# Editing a minibinder against a Nudix hydrolase domain-containing protein

The target is a Nudix hydrolase domain-containing protein from unclassified Candidatus Izimaplasma.

Target sequence: MEDIMELFYDGVTKDSINKENMRVACRGIVKKDGLYLMVHLKKTDIYTFPGGGIFEGESLDECAKREVLEETGIKVKALKLKISVTEYFIDSTWTNHYFTCEIDDENNVQDLTDEEKELELEVVWKSEEEIFDIFENNMTLHEQGPQVHKREFFGFINSL

Starting binder sequence: EKFSADDSDEEVVEKVLGKISDNPRLSKIFRPFVSFMDIIQSPEGIAILRKQFKKLFQRYNPDLTDEFLDKLFDAIEENNPDKILKKFKKAEKK

Predicted complex (target, then binder):
């Protein structure tokens, strides 16, 4: 059964959880030939596993499949939910669901949002050692980078 | 350095920290682990963190048994994390 990790930031406690701005995202962890599929937002120097926000009426599996396809051009199958991470901030609550996935088909085209194009999203393949180095990095070009990397690191270790 | 049945909890912790510092990959895992311990507010979350990091430590050094790692994790929970990090930093210099 899936584990749920709760992380509290900005002095938030169980009694002060923001229940009005609750966001859900799904992420797919794909391994091929010893390397892991990631996206790099060059403008912020932030790395994540491919993923993004859920649509109304979408299942968690559908969200992860869609986001991996849109960001990387890779269709995935055999999704297995490994961990869910909920982050409580003073003005928002974010849940990210991490799936391990298998490649179904790599012959597709990215469909990036305007924001992703602006941030210069690029698809990269990283080794396990490179991932440890990336997620230890607190010197990104964005103030939220270290926190994002911490969450992604936790998602990653649960995929091993 | 080997563990002894006569080791105190403190001696076990110091030996575990030494083994972590001797392995570059484990060293890169330890600091994030301590950082996570600071931001989790529930016993359930701590249990999840401890479970996953045991697997990760043991992936790179199987001699770090559940018992040995639990003593280290207990020490981090019971003491000032900065004290444990100082001990780790000293072990890295050896």
């Amino acid at each position: 059964m899936e584990d749920i990790m709760e992380l509290f930031y900005d002095g938030v406690t169980k009694d002060s959880i923001n229940k009005e701005n609750m966001r859900v995202a799904c992420r797919g962890i794909v391994k091929k030939d010893g390397l892991y599929l990631m996206v790099h937002l060059k403008k912020t120097d932030i790395y994540t596993f491919p993923g993004g926000g859920i649509f109304e009426g979408e299942s968690l599996d559908e969200c992860a499949k869609r986001e991996v396809l849109e960001e990387t051009g890779i269709k995935v199958k055999a999704l297995k939910l490994k961990i869910s991470v909920t982050e409580y901030f003073i003005d928002s609550t974010w849940t990210n669901h991490y799936f391990t996935c298998e490649i179904d088909d790599e012959n597709n085209v990215q469909d990036l949002t305007d924001e992703e194009k602006e941030l210069e999203l690029e698809v990269v393949w990283k080794s396990e050692e490179e991932i440890f180095d990336i997620f230890e990095n607190n010197m990104t070009l964005h103030e939220q980078g270290p926190q994002v990397h911490k969450r992604e690191f936790f998602g990653f270790i649960n995929s091993l | 350095e080997k563990f002894s049945a006569d080791d105190s909890d403190e001696e076990v912790v110091e030996k575990v920290l030494g083994k972590i510092s001797d392995n570059p990959r484990l060293s890169k895992i330890f600091r994030p682990f301590v950082s996570f311990m600071d931001i989790i507010q529930s016993p359930e979350g701590i249990a999840i963190l401890r479970k996953q990091f045991k697997k990760l430590f043991q992936r790179y050094n199987p001699d770090l048994t559940d018992e040995f790692l639990d003593k280290l994790f207990d020490a981090i929970e019971e003491n000032n994390p900065d004290k444990i990090l100082k001990k780790f930093k000293k072990a890295e210099k050896k």

All structures and changes in binding described here are computed, not measured.

## Design 1: F36->L + R59->A

Bearing F36->L + R59->A, the binder is predicted to bind less strongly than the starting design, which remains the incumbent. In helix 2, leucine keeps F36's contacts with target K150, F153 and F154 but misses L7. In helix 3, alanine gives up R59's salt bridge to target E128 and its packing against L160. Either shortened side chain could be responsible.

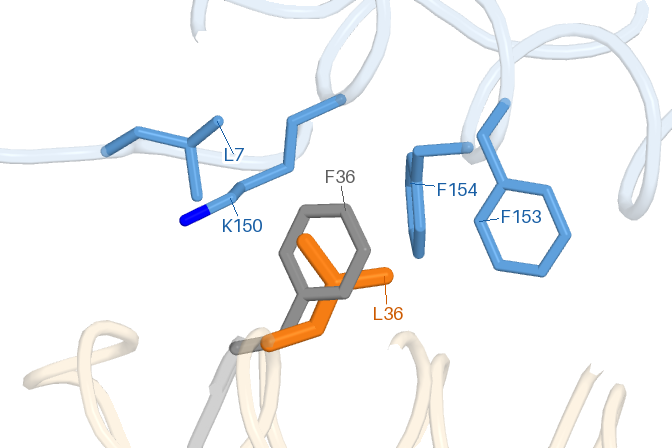
F36->L beside target L7, K150, F153 and F154, with the old side chain gray, the new one orange and target residues blue. In every panel, a dashed line is a polar contact in that particular model; a bond that most other predictions lack is treated as absent in the text.

## Design 2: I40->L + Q41->R + Y60->H

The I40->L + Q41->R + Y60->H variant should bind less tightly than the incumbent. In the binder's loop, L40 trades target L7 for F154, and R41 lacks glutamine's hydrogen bond to the backbone of target V12. In helix 3, histidine loses Y60's hydrogen bond to target E128 and its packing against F132. Both regions appear to loosen.

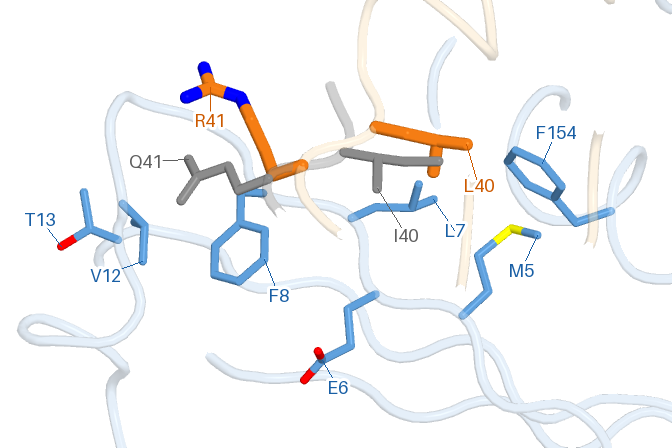
I40->L and Q41->R with target M5, E6, L7, F8, V12, T13 and F154.

## Design 3: F36->Y + G45->R

Carrying F36->Y + G45->R, the binder is probably weaker than the incumbent. Y36 hydrogen-bonds to the backbone of target K150 but leaves L7. Where helix 3's glycine only grazes target M5, arginine reaches I4, M5 and E6, forming a salt bridge with the last. Binder K51 loses its own bridge to target D3. The added polar contacts apparently fail to repay the losses.

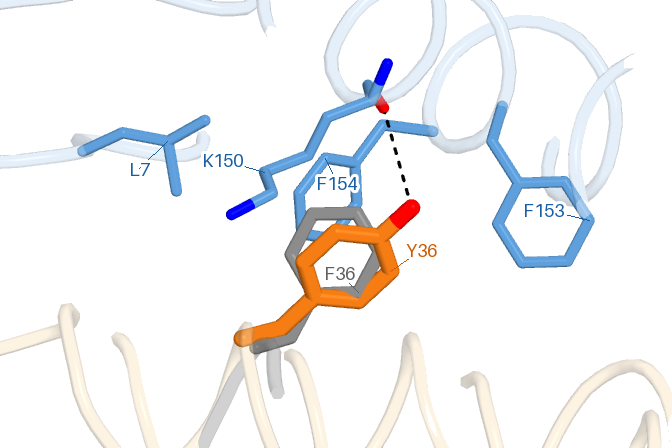
F36->Y with target L7, K150, F153 and F154.

## Design 4: S35->G

With S35->G, the binder is predicted to be comparable to the incumbent, and the edit is not kept. Glycine removes a hydrogen bond from helix 2 to target K150 and hardly meets that residue. The serine's bond therefore seems to contribute little.

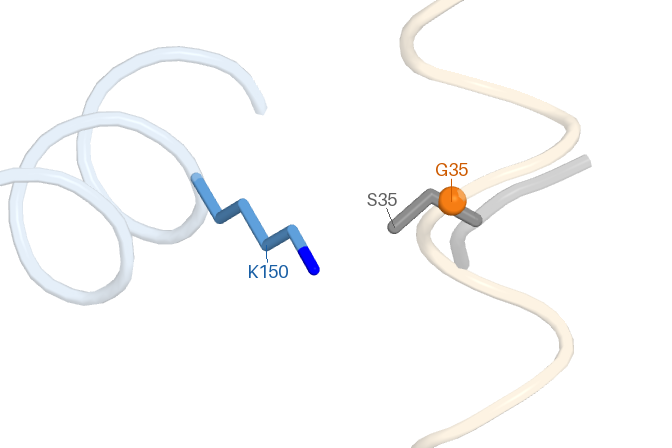
S35->G beside target K150.

## Design 5: G45->A + I48->F + F53->L

The set G45->A + I48->F + F53->L is expected to underperform the incumbent. All lie in helix 3. A45 gains packing against target M5, while F48 leaves M5 for I83 and N158. L53 only brushes target I157, whereas phenylalanine also covers F153 and F154. Losing this aromatic contact is a plausible cost, though it is not tested alone.

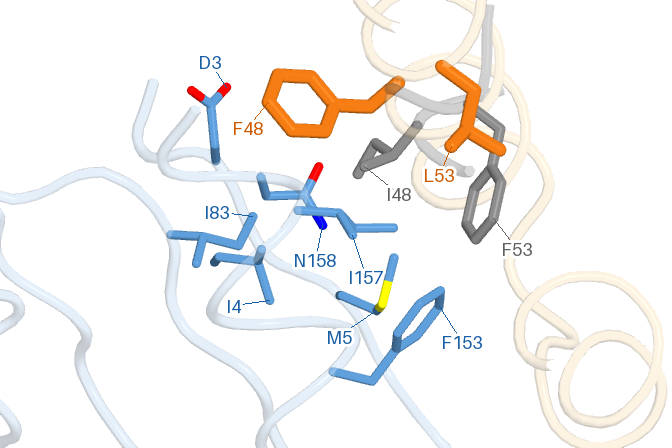
I48->F and F53->L with target D3, I4, M5, I83, F153, I157 and N158.

## Design 6: P32->Q + I39->R + F53->Y

Bearing P32->Q + I39->R + F53->Y, the binder is predicted to bind more strongly and becomes the incumbent. Q32 retains proline's contact with target F153 and may suit helix 2 better, since it can donate a backbone hydrogen bond. R39 preserves packing against target L7 and Y9 and the backbone bond to F8, despite approaching the like charge of K150. Y53 loses target F153. The contacts do not explain the gain.

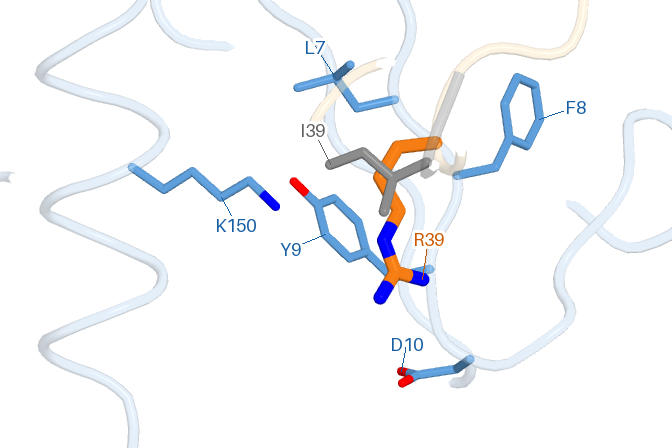
I39->R with target L7, F8, Y9, D10 and K150.

## Design 7: Q32->M + Q41->M + K51->S

The Q32->M + Q41->M + K51->S variant should bind less tightly than the incumbent. M32 adds packing against target K150, and M41 against T13. However, methionine cannot supply Q41's hydrogen bond to target V12, and serine in helix 3 drops K51's salt bridge to target D3. These polar links may be worth more than the new packing.

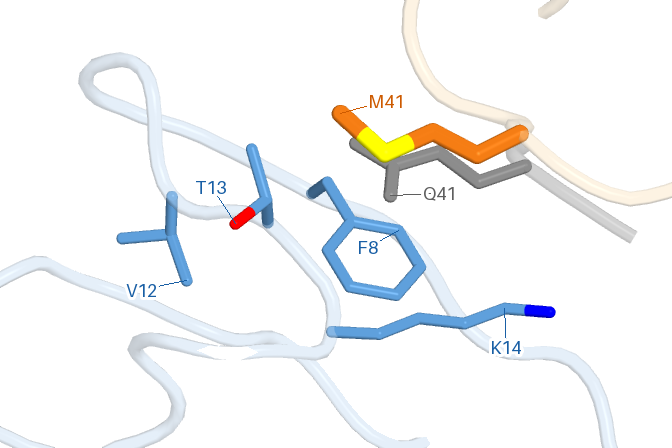
Q41->M with target F8, V12, T13 and K14.

## Design 8: R59->F

Carrying R59->F, the binder is probably far weaker than the incumbent. Arginine offers a charged tip to target E128 and a long stem to L160. Phenylalanine cannot form the salt bridge, a likely cause, but the complex is modelled too uncertainly to assign new contacts.

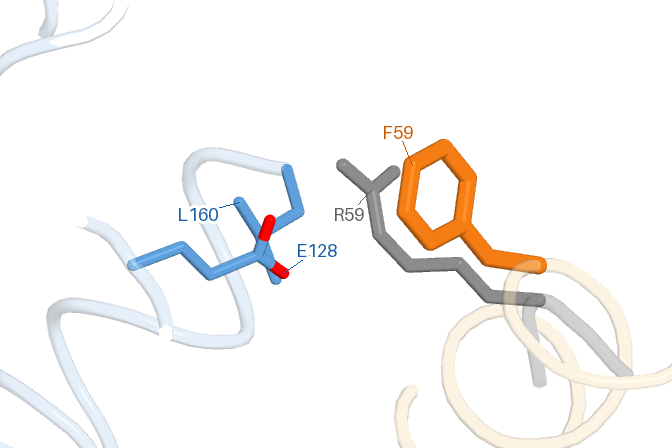
R59->F with target E128 and L160.

## Design 9: Q41->S + Q52->A + Y60->H

With Q41->S + Q52->A + Y60->H, predicted binding falls far below the incumbent's. S41 and H60 hold no lasting contact with the target. In helix 3, A52 packs against target I157 and N158 but lacks glutamine's hydrogen bond to N158. The binder shifts position, perhaps because widely separated anchors go at once.

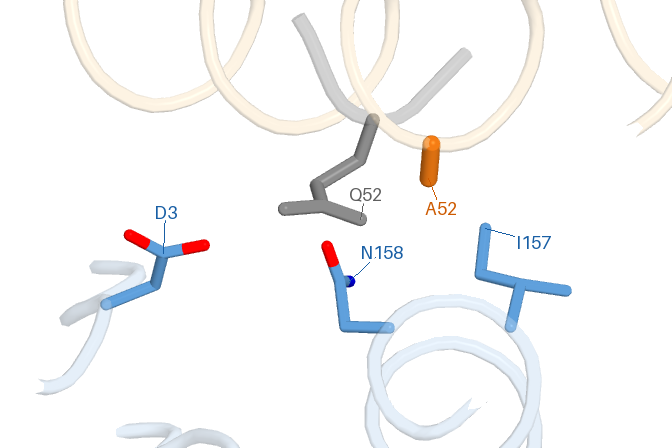
Q52->A with target D3, I157 and N158.

## Design 10: Y60->N

Y60->N is expected to underperform the incumbent. Asparagine keeps neither the hydrogen bond to target E128 nor the packing against F132. The binder moves, and its R25 and K28 gain salt bridges to target E128 and E129, respectively, while its R25 and I29 leave F132. Covering F132 may matter more than adding charge pairs.

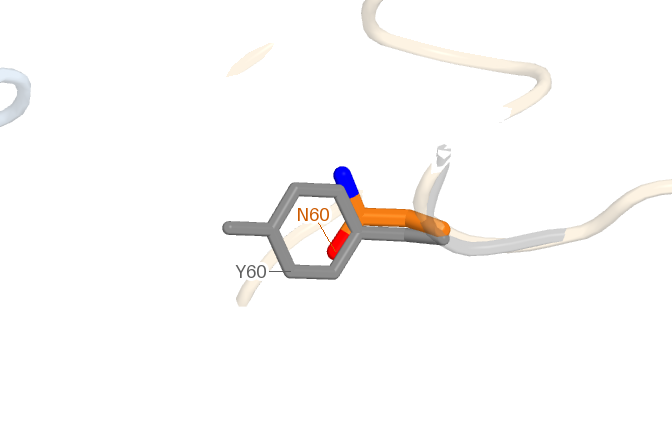
Y60->N, with the old binder laid onto the new pose and no target residue near enough to draw.

## Design 11: F36->R + R39->A + L56->M

Bearing F36->R + R39->A + L56->M, the binder is predicted to bind far less strongly than the incumbent. No reliable placement emerges. The edits replace binder residues that pack against target L7, Y9, K150, F154 and, from helix 3, I157. A positive charge at position 36, among hydrophobic side chains and near K150, is one likely liability.

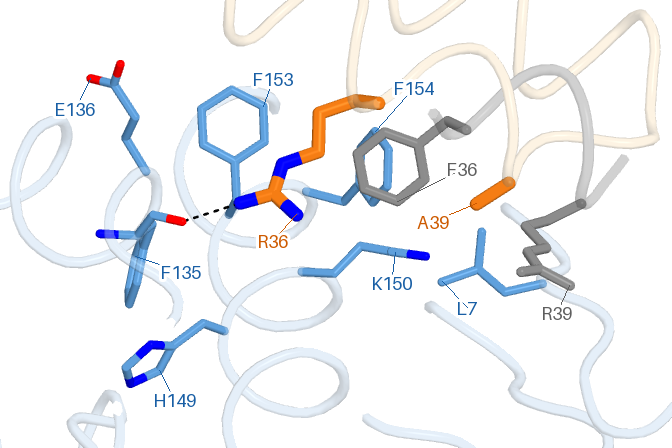
F36->R and R39->A with target L7, F135, E136, H149, K150, F153 and F154.

## Design 12: L49->Q + Q52->I + K55->P

The L49->Q + Q52->I + K55->P variant should bind much less tightly than the incumbent. Residue 49 moves from target F154 to M5, and I52 touches target N158 without hydrogen bonding. Position 55 has no stable target contact before or after, but proline could disrupt helix 3, which carries much of the interface.

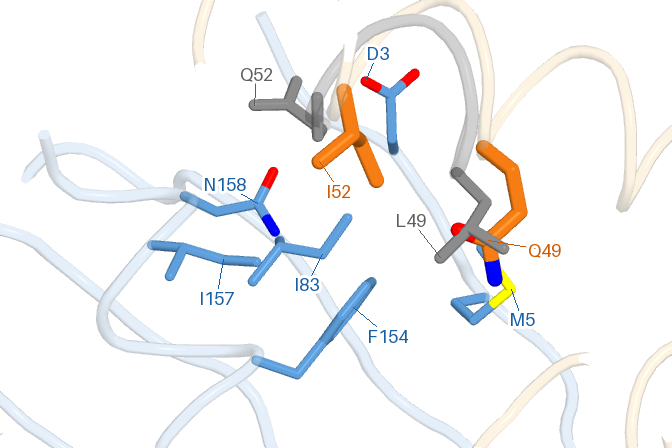
Q52->I and L49->Q with target D3, M5, I83, F154, I157 and N158.

## Design 13: R59->Q

Carrying R59->Q, the binder is probably far weaker than the incumbent, and its position on the target is uncertain. Glutamine is polar and flexible, but shorter than arginine and neutral. Together with the alanine and phenylalanine variants, this suggests that target E128 needs a positive partner with sufficient reach.

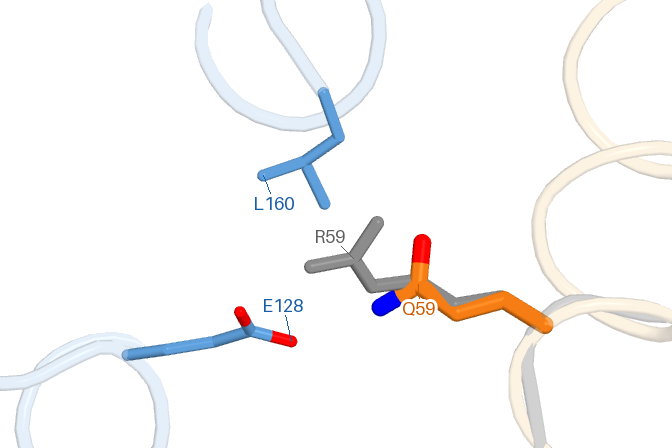
R59->Q with target E128 and L160, the variant laid onto the earlier design's pose.

## Design 14: Y53->F

With Y53->F, the binder is predicted to be stronger and becomes the incumbent. Removing the hydroxyl restores contact with target F153 alongside F154 and I157, and binder F36 also regains F153. This hydrophobic patch seems to prefer a plain ring. The gain in design 6 thus probably comes from Q32, R39 or both, and both are retained.

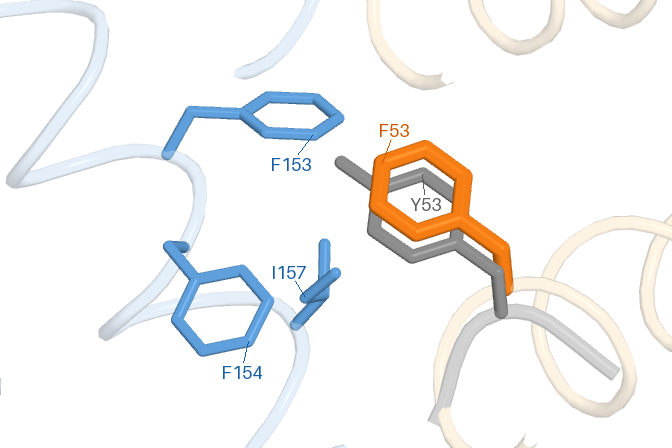
Y53->F with target F153, F154 and I157.

## Design 15: K28->A + Q32->R

The set K28->A + Q32->R is expected to underperform the incumbent. In helix 2, alanine loses K28's contact with target E136. R32 leaves target F153 and forms salt bridges with E129, D133 and E136. The binder shifts, and its R25 loses target E129 and F132. The new arginine may pull the helix out of a better fit.

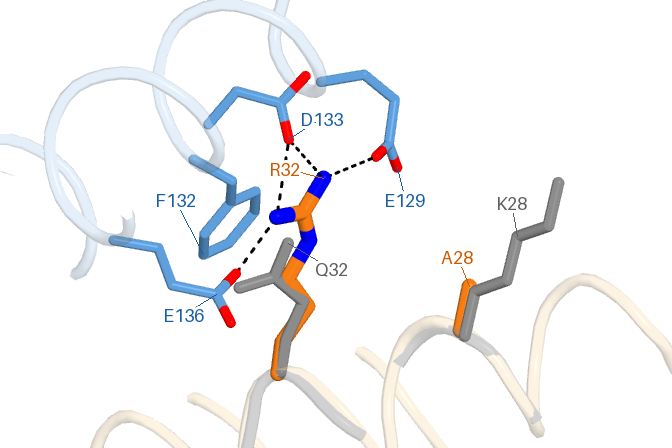
Q32->R and K28->A with target E129, F132, D133 and E136, the old binder laid onto the new pose.

## Design 16: Q52->S + Y60->F

Bearing Q52->S + Y60->F, the binder is predicted to bind more strongly and becomes the incumbent. Serine preserves the hydrogen bond to target N158 and adds contact with F154. F60 gives up tyrosine's hydrogen bonds to target E128 and E129 but, unlike histidine or asparagine, stays against F132. The ring thus seems more important than the hydroxyl, although neither edit can be credited alone.

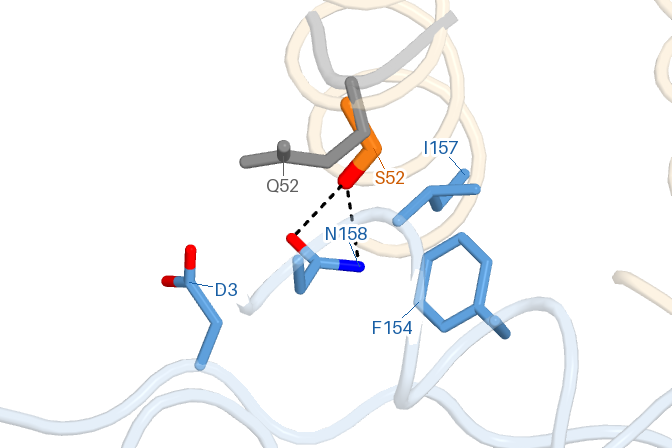
Q52->S with target D3, F154, I157 and N158.

## Design 17: S21->A + R39->V + G45->S

The S21->A + R39->V + G45->S variant should bind about as well as the incumbent, which stays. Position 21, in helix 1, has no lasting target contact either way. V39 keeps arginine's packing against target L7 and Y9 and the backbone bond to F8, suggesting that the charge is dispensable. S45 packs against target M5 and hydrogen-bonds to the backbone of E6.

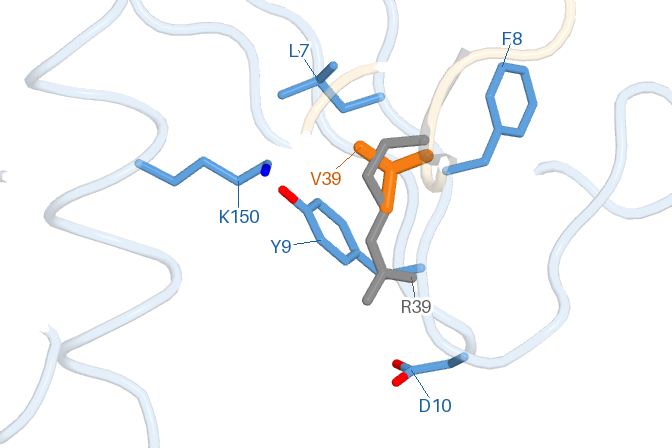
R39->V with target L7, F8, Y9, D10 and K150.

## Design 18: G45->S

Carrying G45->S alone, the binder is probably no different in strength from the incumbent, and the edit is not kept. Serine again bonds to the backbone of target E6, and binder I48 gains contact with target I4. The new bond may merely replace one made with water.

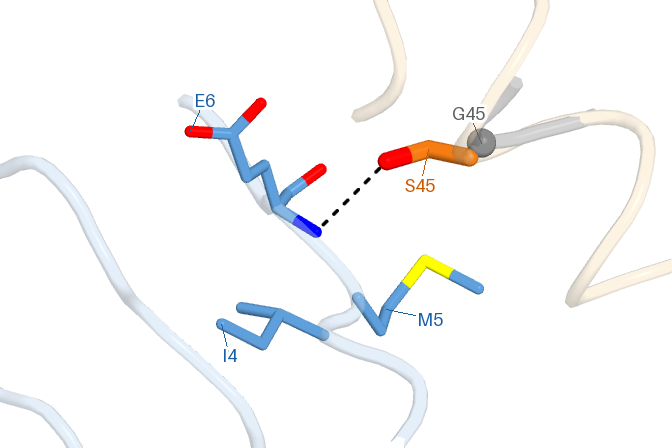
G45->S with target I4, M5 and E6.

## The final binder and what the target wants

Design 16 is the best overall, carrying P32->Q + I39->R + Q52->S + Y60->F relative to the start. It is predicted to bind far better than the starting design, with a confidently modelled interface.

Final binder sequence: EKFSADDSDEEVVEKVLGKISDNPRLSKIFRQFVSFMDRIQSPEGIAILRKSFKKLFQRFNPDLTDEFLDKLFDAIEENNPDKILKKFKKAEKK

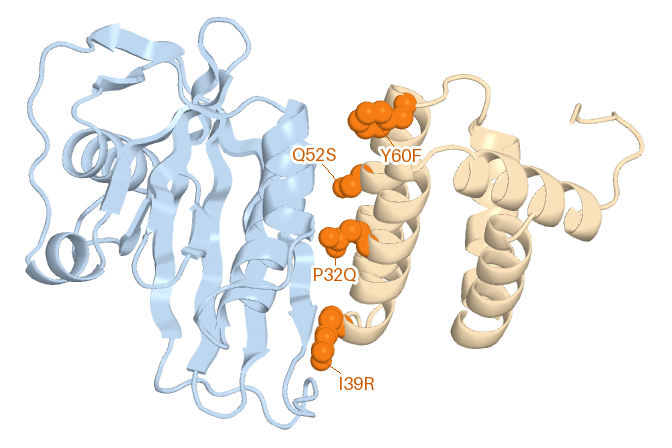
The final complex, with the target pale blue, the binder pale orange and side chains that differ from the start as orange spheres.

The predictions favor a hydrophobic center, with phenylalanines at binder positions 36 and 53 against target F153 and F154, and another at 60 against target F132. Binder I40, I48, L49 and L56 extend this packing toward target M5 and I157. The preference is clearest at 53, where phenylalanine is compared directly with tyrosine.

Among polar residues, the strongest case is for binder R59 opposite target E128. Grouped edits also favor glutamine at 41 for the backbone of target V12, lysine at 51 for target D3, and a hydrogen-bonding residue such as serine at 52 for target N158. Glutamine suits 32, against target F153. Position 39 accepts arginine or a branched hydrophobic residue, each packing against target L7 and Y9 while the backbone pairs with F8. Positions 35 and 45 tolerate glycine or serine.

The predictions argue against neutralizing R59 or placing histidine or asparagine at 60 and, less directly, against a charge at 36 or proline within helix 3. They give no support to adding salt bridges at the expense of established packing.